# Reading a minibinder's interface with UreG

The surface this binder covers on UreG, a urease accessory protein from Dactylosporangium, combines an N-terminal strand, exposed aspartates and a hydrophobic patch near the C-terminus. A 65-residue minibinder lays its first helix across these features, while its second and third strands meet neighbouring loops and helices.

Target sequence: MKTICRIGVGGPVGSGKTALIEELVPRLVQRHLKVLVVTGDAVSTEDADHVRRALKGILAEDRIAGVPAAVRRDAVEDLESRFPDTDVVLIENGAADFVVHVIDVAAGDRIPRKNGPGISRSDILVVNKTDLAPYVDADLGVMAADAAVQRGGKPVVFTNCRTGFGIPELTERILEGALFDVGVRV

Starting binder: DEDVERLIRRMLFFLSRRGIDPDKVKDMEVEIIEVEENGFRIIKLKLYIDGKLLFKPKIITKIER

In silico complex, binder last:
Amino acid sequence: MKTICRIGVGGPVGSGKTALIEELVPRLVQRHLKVLVVTGDAVSTEDADHVRRALKGILAEDRIAGVPAAVRRDAVEDLESRFPDTDVVLIENGAADFVVHVIDVAAGDRIPRKNGPGISRSDILVVNKTDLAPYVDADLGVMAADAAVQRGGKPVVFTNCRTGFGIPELTERILEGALFDVGVRV
Amino acid sequence: DEDVERLIRRMLFFLSRRGIDPDKVKDMEVEIIEVEENGFRIIKLKLYIDGKLLFKPKIITKIER
Repeated sequence: MKTICRIGVGGPVGSGKTALIEELVPRLVQRHLKVLVVTGDAVSTEDADHVRRALKGILAEDRIAGVPAAVRRDAVEDLESRFPDTDVVLIENGAADFVVHVIDVAAGDRIPRKNGPGISRSDILVVNKTDLAPYVDADLGVMAADAAVQRGGKPVVFTNCRTGFGIPELTERILEGALFDVGVRV
Repeated sequence: DEDVERLIRRMLFFLSRRGIDPDKVKDMEVEIIEVEENGFRIIKLKLYIDGKLLFKPKIITKIER
């Protein structure tokens, strides 16, 4: 019986969750993982359609599903039963076994100090849009230190989804932390 | 407990990736430990096969209030 790893990607609207998924999937597929993507959007499938276009030639369209609300566990289970060979399910805005929380630099360097459960409870915190740091006068070192106080040593990764900066590190941390033994050869 | 369920699923995924059937392993031990440290709740799972620690995932949650 095969166990499927459910990885959640959450965070405020506009933080780059969908773009992050679009950057992660090629790297997971390159690692020979069979991937399913599930997006939740209140009234449409626009996020799913965007992902399908972005991943054309990389991930089959039938492995990408959009649901009209927050992605519930039973909806994920139903989709998993249709694709039992799946290794990993990436869930945008839904419950998961391993949680990636995405914020962006444009919100300012005080956000990790103030934010609640997403900052403190997630397994990985992603600070996206790092190219904006000079324009919003954000100190990434301060953000990292403040996040560490809230997180008890759990990882913080800085990314820029337009350039791919930080995505290799994020991929490795997801693989290591979400039950994969990546790069270990004894 | 939801966090315990998550840790167990992480362990099962770890085993599945390595082709290890937990029902066929003779000397498999699983230990689940919960501690509170410096305002954090830490739940640890330790997986031993043949006396060797293979996998030690944990969940760390900040204690509110």

All structures and binding effects here come from computation, and none has been measured. Each step modifies the incumbent, the best design so far, and is compared with it. Residues belong to the binder unless marked as the target's.

## 1. Positions 40 and 55

Q: What happens if we change phenylalanine 40 to threonine and phenylalanine 55 to alanine?

A: The variant is predicted to bind worse, and the starting design stays. Phe40, on strand 2, lies against target Gln150, Arg151 and Gly152, a surface threonine probably covers less well. Phe55, on strand 3, has no steady target contact. The variant cannot be placed reliably, and either substitution could be responsible.

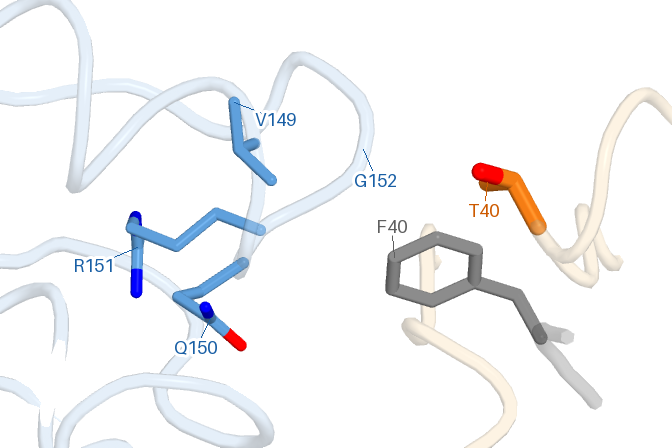
Phenylalanine 40 to threonine beside target Gln150, Arg151 and Gly152, with the old side chain gray, the new one orange and target residues blue. In every panel, a dashed line is a polar contact in that particular model; the description keeps to bonds found in a majority of the models.

## 2. Positions 40 and 60

Q: How about phenylalanine 40 to aspartate with isoleucine 60 to glutamine?

A: Predicted binding is weaker, with no dependable pose. Ile60, on strand 3, rests on target Lys154 and makes a backbone hydrogen bond with it. Two hydrophobic contacts turn polar at once, so their effects cannot be separated.

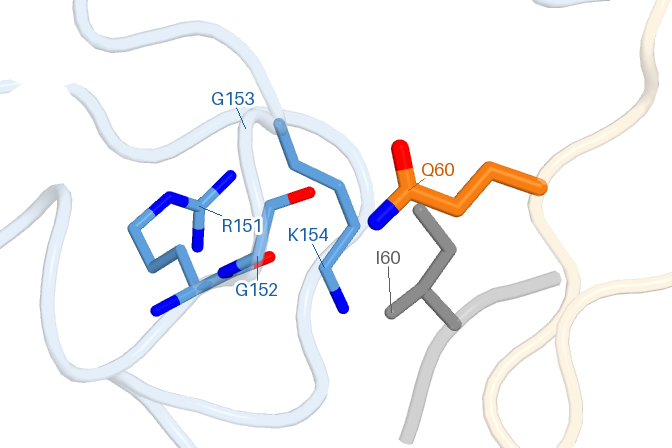
Isoleucine 60 to glutamine, overlaid on the earlier pose, near target Arg151, Gly152 and Lys154.

## 3. Positions 6 and 17

Q: What follows from arginine 6 to methionine and arginine 17 to glutamine, both in helix 1?

A: Computed binding goes down, and the docking becomes uncertain. Arg6 forms a salt bridge with target Asp123 and a hydrogen bond to the backbone of target Asp97, which methionine's side chain cannot replace. Arg17 only grazes target Leu33, making Arg6 the likelier loss, though that is unproven.

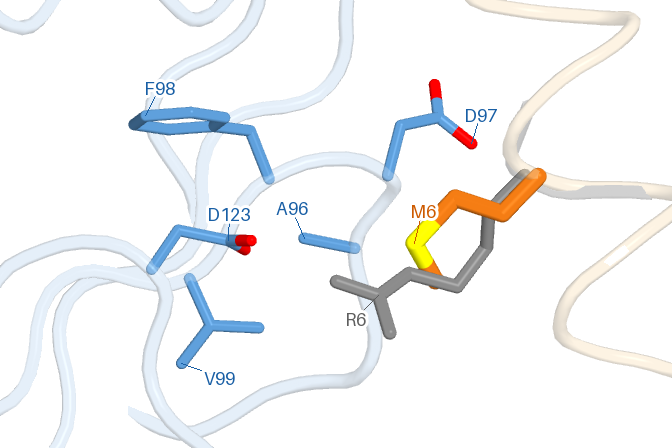
Arginine 6 to methionine, superimposed on the earlier pose, near target Asp97 and Asp123.

## 4. Positions 60 and 61

Q: And isoleucine 60 to lysine with threonine 61 to asparagine?

A: This pair is predicted to bind better and becomes the incumbent. Lys60 keeps the backbone bond to target Lys154, but now packs against target Gly152 and hydrogen-bonds to its backbone. Asn61 rests on target Arg121, as threonine did. The added bond may explain the gain, but neither substitution is tested alone.

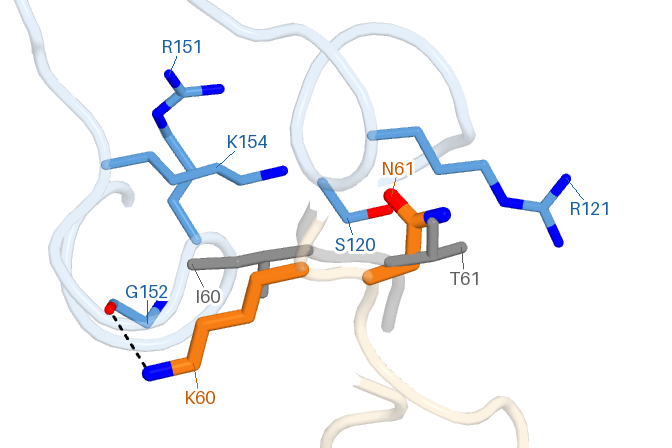
Isoleucine 60 to lysine and threonine 61 to asparagine, with target Arg121, Gly152 and Lys154.

## 5. Positions 13 and 55

Q: What do phenylalanine 13 to tyrosine and phenylalanine 55 to isoleucine do?

A: They are predicted to destabilize the complex greatly, and no credible pose emerges. Phe13, in helix 1, nestles against target Thr3, Ile4, Cys5 and Leu179. An added hydroxyl might fit poorly there, but position 55 changes too.

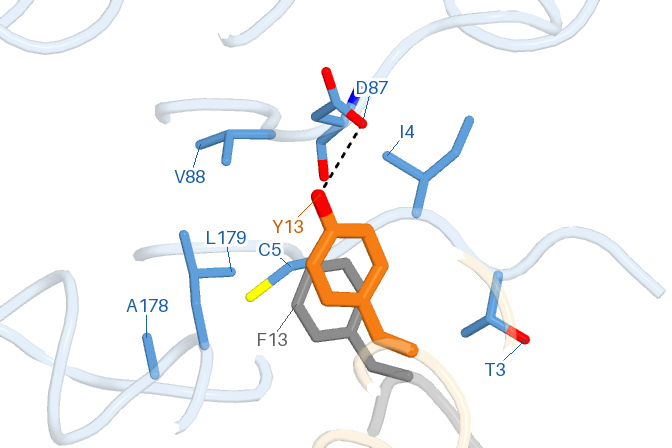
Phenylalanine 13 to tyrosine among target Thr3, Ile4, Cys5 and Leu179.

## 6. Position 55

Q: What does phenylalanine 55 to isoleucine do alone?

A: It scores far below the incumbent, again without a reliable placement, so the previous loss need not come from tyrosine. Contacts do not explain this, since Phe55 has no consistent target partner here. Perhaps isoleucine's branched shape disturbs the binder's own packing.

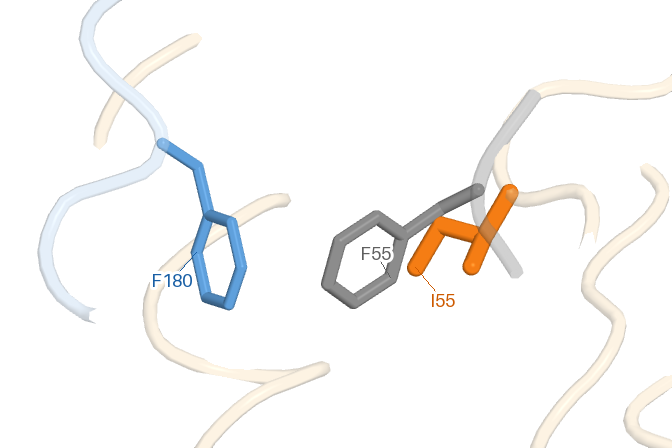
Phenylalanine 55 to isoleucine, overlaid on the earlier pose, near target Phe180.

## 7. Position 60

Q: What if we reverse a charge, lysine 60 to glutamate?

A: Predicted binding is weaker, and the pose is unresolved. Lysine can donate a hydrogen bond to the backbone carbonyl of target Gly152, whereas glutamate's carboxylate cannot. That plausibly favors a long, positive side chain here.

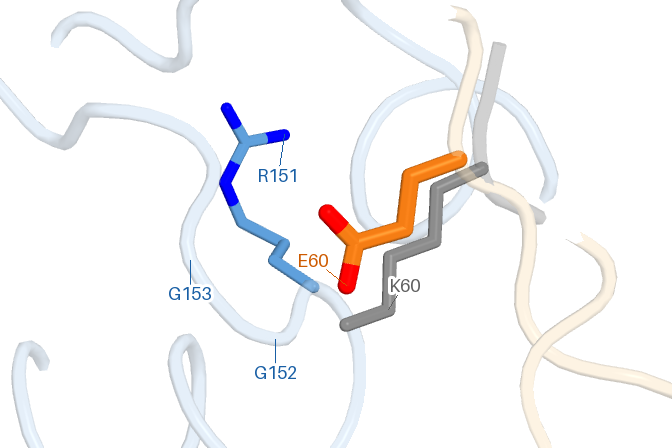
Lysine 60 to glutamate beside target Arg151, Gly152 and Gly153.

## 8. Positions 13 and 17

Q: How do phenylalanine 13 to methionine and arginine 17 to isoleucine fare?

A: The variant is predicted to bind worse, with no trustworthy pose. In the incumbent, Arg17 forms salt bridges with target Asp87 and Asp181, which isoleucine cannot make. Methionine also removes the ring lying on the target's N-terminal residues. Either loss could matter.

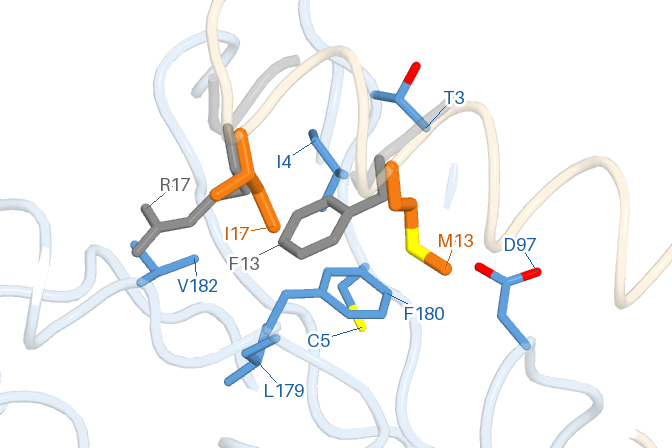
Phenylalanine 13 to methionine and arginine 17 to isoleucine, near target Thr3, Cys5 and Leu179.

## 9. Position 57

Q: What about proline 57 to asparagine, in strand 3?

A: Computed binding goes up sharply, giving a new incumbent. Proline has no steady target contact, and asparagine merely brushes target Gly177 and Phe180. Elsewhere, Arg9 gains packing against target Arg6. Such small changes hardly explain the gain; restoring the backbone NH that proline lacks may steady the strand.

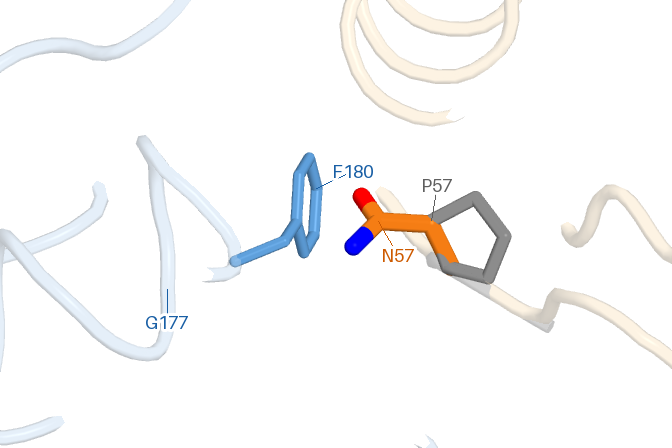
Proline 57 to asparagine near target Gly177 and Phe180.

## 10. Positions 14 and 55

Q: What comes of phenylalanine 14 to tryptophan with phenylalanine 55 to leucine?

A: Predicted binding is essentially unchanged, and the incumbent stays. Position 14, in helix 1, shifts from target Phe180 and Val184 to target Leu179. Position 55, which by now touches target Phe180, shifts to that same leucine. Despite added contacts from Arg17, Asn57 and Glu64, this looks like an even exchange of hydrophobic packing.

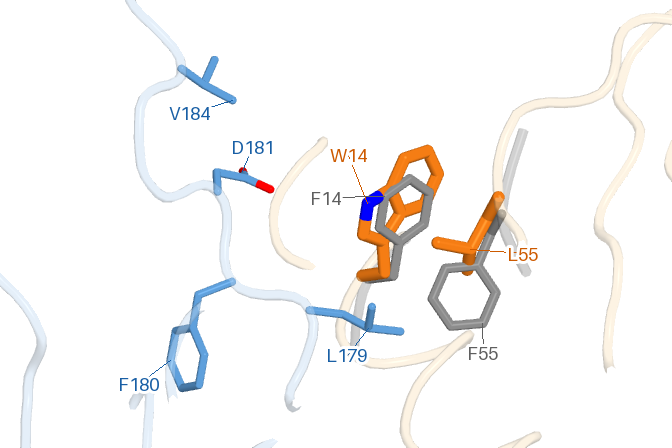
Phenylalanine 14 to tryptophan and phenylalanine 55 to leucine, with target Leu179, Phe180 and Val184.

## 11. Position 18

Q: What is the effect of arginine 18 to asparagine, in helix 1?

A: Predicted binding is much weaker. Arginine only skims target Gly183, while asparagine packs against target Gly183 and Val184 and hydrogen-bonds to the latter's backbone. Arg9 loses its packing on target Arg6, but the contacts leave so large a drop unexplained.

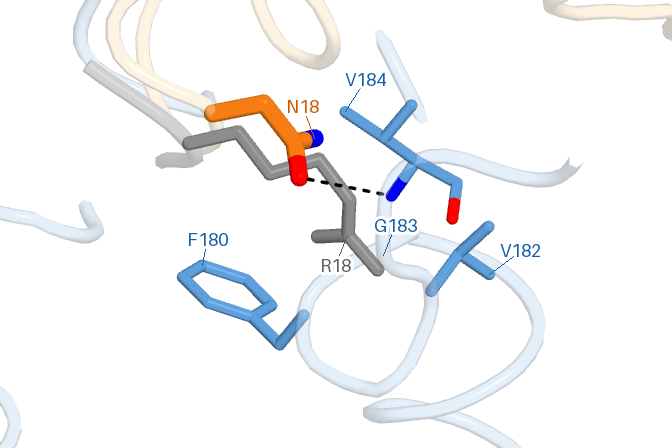
Arginine 18 to asparagine beside target Gly183 and Val184.

## 12. Positions 10 and 53

Q: Where do arginine 10 to glutamine and leucine 53 to methionine take us?

A: The variant scores far below the incumbent. In helix 1, Gln10 keeps the hydrogen bond to the backbone of target Asp97, but loses packing on that residue and the salt bridge to target Asp123. Arg9 also slips off target Arg6. Position 53 makes no steady target contact either way, so the missing charge is the leading suspect, though not isolated.

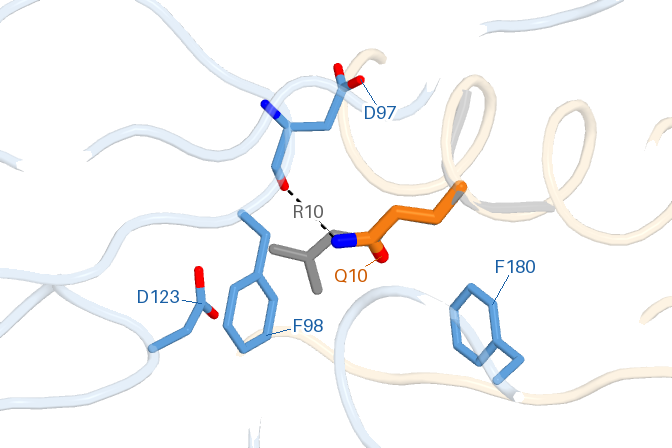
Arginine 10 to glutamine near target Asp97, Asp123 and Phe180.

## 13. Position 17

Q: How does the helix respond to arginine 17 to proline?

A: The substitution is predicted to destabilize the complex severely, leaving no convincing pose. It removes the salt bridge to target Asp87, and proline probably distorts the helix as well.

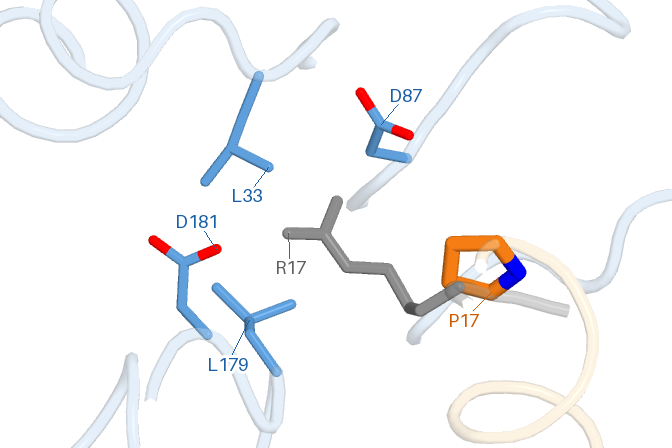
Arginine 17 to proline, laid over the earlier pose, near target Asp87 and Asp181.

## 14. Positions 14 and 18

Q: What if phenylalanine 14 to valine accompanies arginine 18 to asparagine?

A: The pair is predicted to bind better and becomes the incumbent. Val14 contacts target Leu179, Val182 and Val184, while Asn18 hydrogen-bonds to the backbones of both valines. Arg17 gains a hydrogen bond to the backbone of target Phe180, and Ile20 reaches target Val186, although Phe13 and Phe55 shed some packing. Since Asn18 alone scores far lower in step 11, the smaller valine may let the target's tail settle around it.

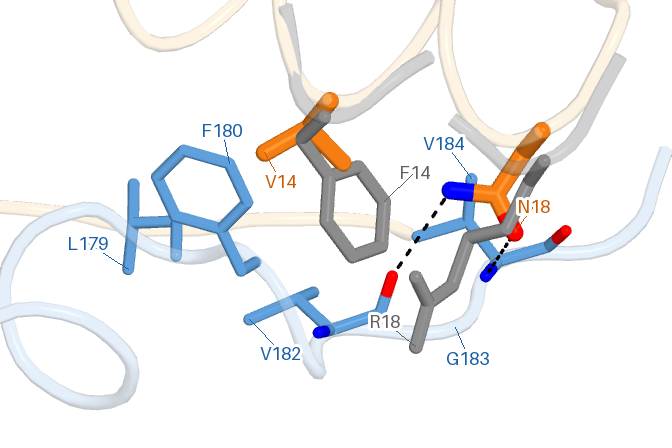
Phenylalanine 14 to valine and arginine 18 to asparagine, with target Leu179, Val182 and Val184.

## 15. Positions 13 and 14

Q: What happens with phenylalanine 13 to valine and valine 14 to isoleucine?

A: Computed binding goes down. Val13 still touches target Thr3 and Cys5 but loses target Phe180, which Ile14 picks up while releasing target Val182 and Val184. Arg6 and Arg17 each lose a hydrogen bond to the target's backbone. New contacts from Ser16 and Arg17 apparently do not compensate.

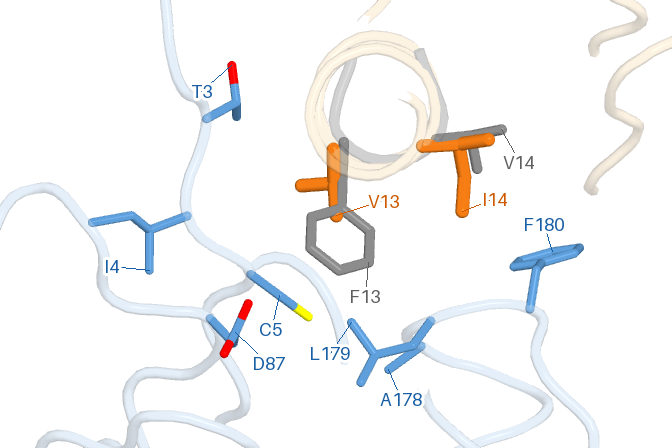
Phenylalanine 13 to valine and valine 14 to isoleucine, near target Thr3, Cys5 and Phe180.

## 16. Positions 13 and 61

Q: And phenylalanine 13 to leucine with asparagine 61 to proline?

A: The variant is predicted to bind far worse and cannot be docked with confidence. Leucine may not span target Thr3, Cys5 and Phe180 as the ring does. Proline may disrupt strand 3 where it meets target Arg121. Their shares are unknown.

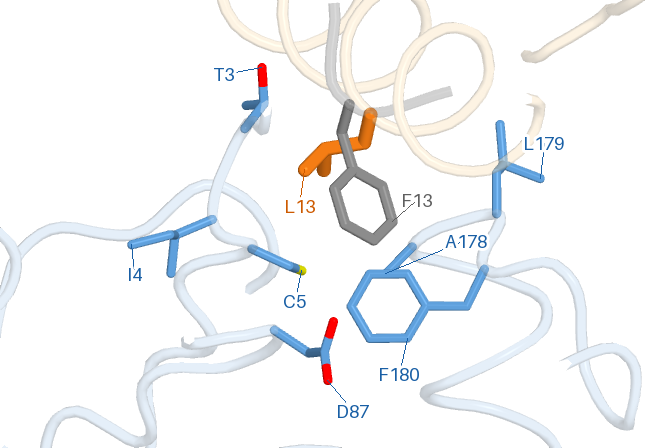
Phenylalanine 13 to leucine among target Thr3, Cys5 and Phe180.

## What this target wants

The best design comes from step 14, carries Val14, Asn18, Asn57, Lys60 and Asn61, and is predicted to bind far better than the start.

Final binder: DEDVERLIRRMLFVLSRNGIDPDKVKDMEVEIIEVEENGFRIIKLKLYIDGKLLFKNKIKNKIER

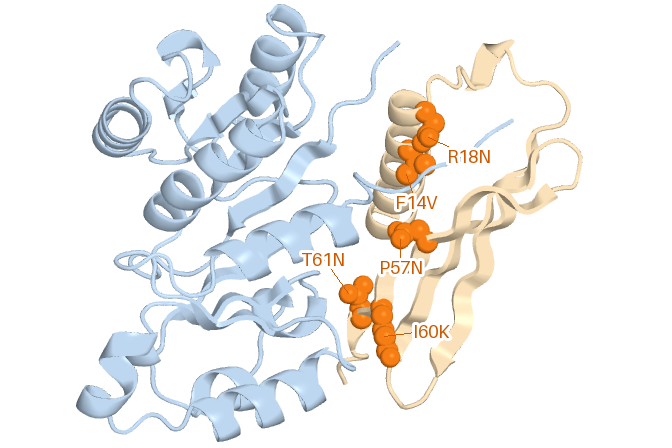
The final complex, with the target pale blue, the binder pale orange and side chains that differ from the start as orange spheres.

Along helix 1, the predictions favor arginines at 6, 9, 10 and 17, facing target Asp87, Asp97 and Asp123. They favor phenylalanine at 13, although every replacement comes with a second substitution. Against the target's C-terminal tail, they favor small, hydrophobic Val14 paired with hydrogen-bonding Asn18.

On the strands, the modelled interface uses Phe40 and Lys60 around target Gly152, Asn61 on target Arg121 and Lys62 on target Gln150. Position 57 scores much better as asparagine than proline, and position 55 seems to accept phenylalanine or leucine.

The predictions argue against stripping the helix of its interface arginines, and against proline at 17, isoleucine at 55, glutamate at 60, or Asn18 while Phe14 remains.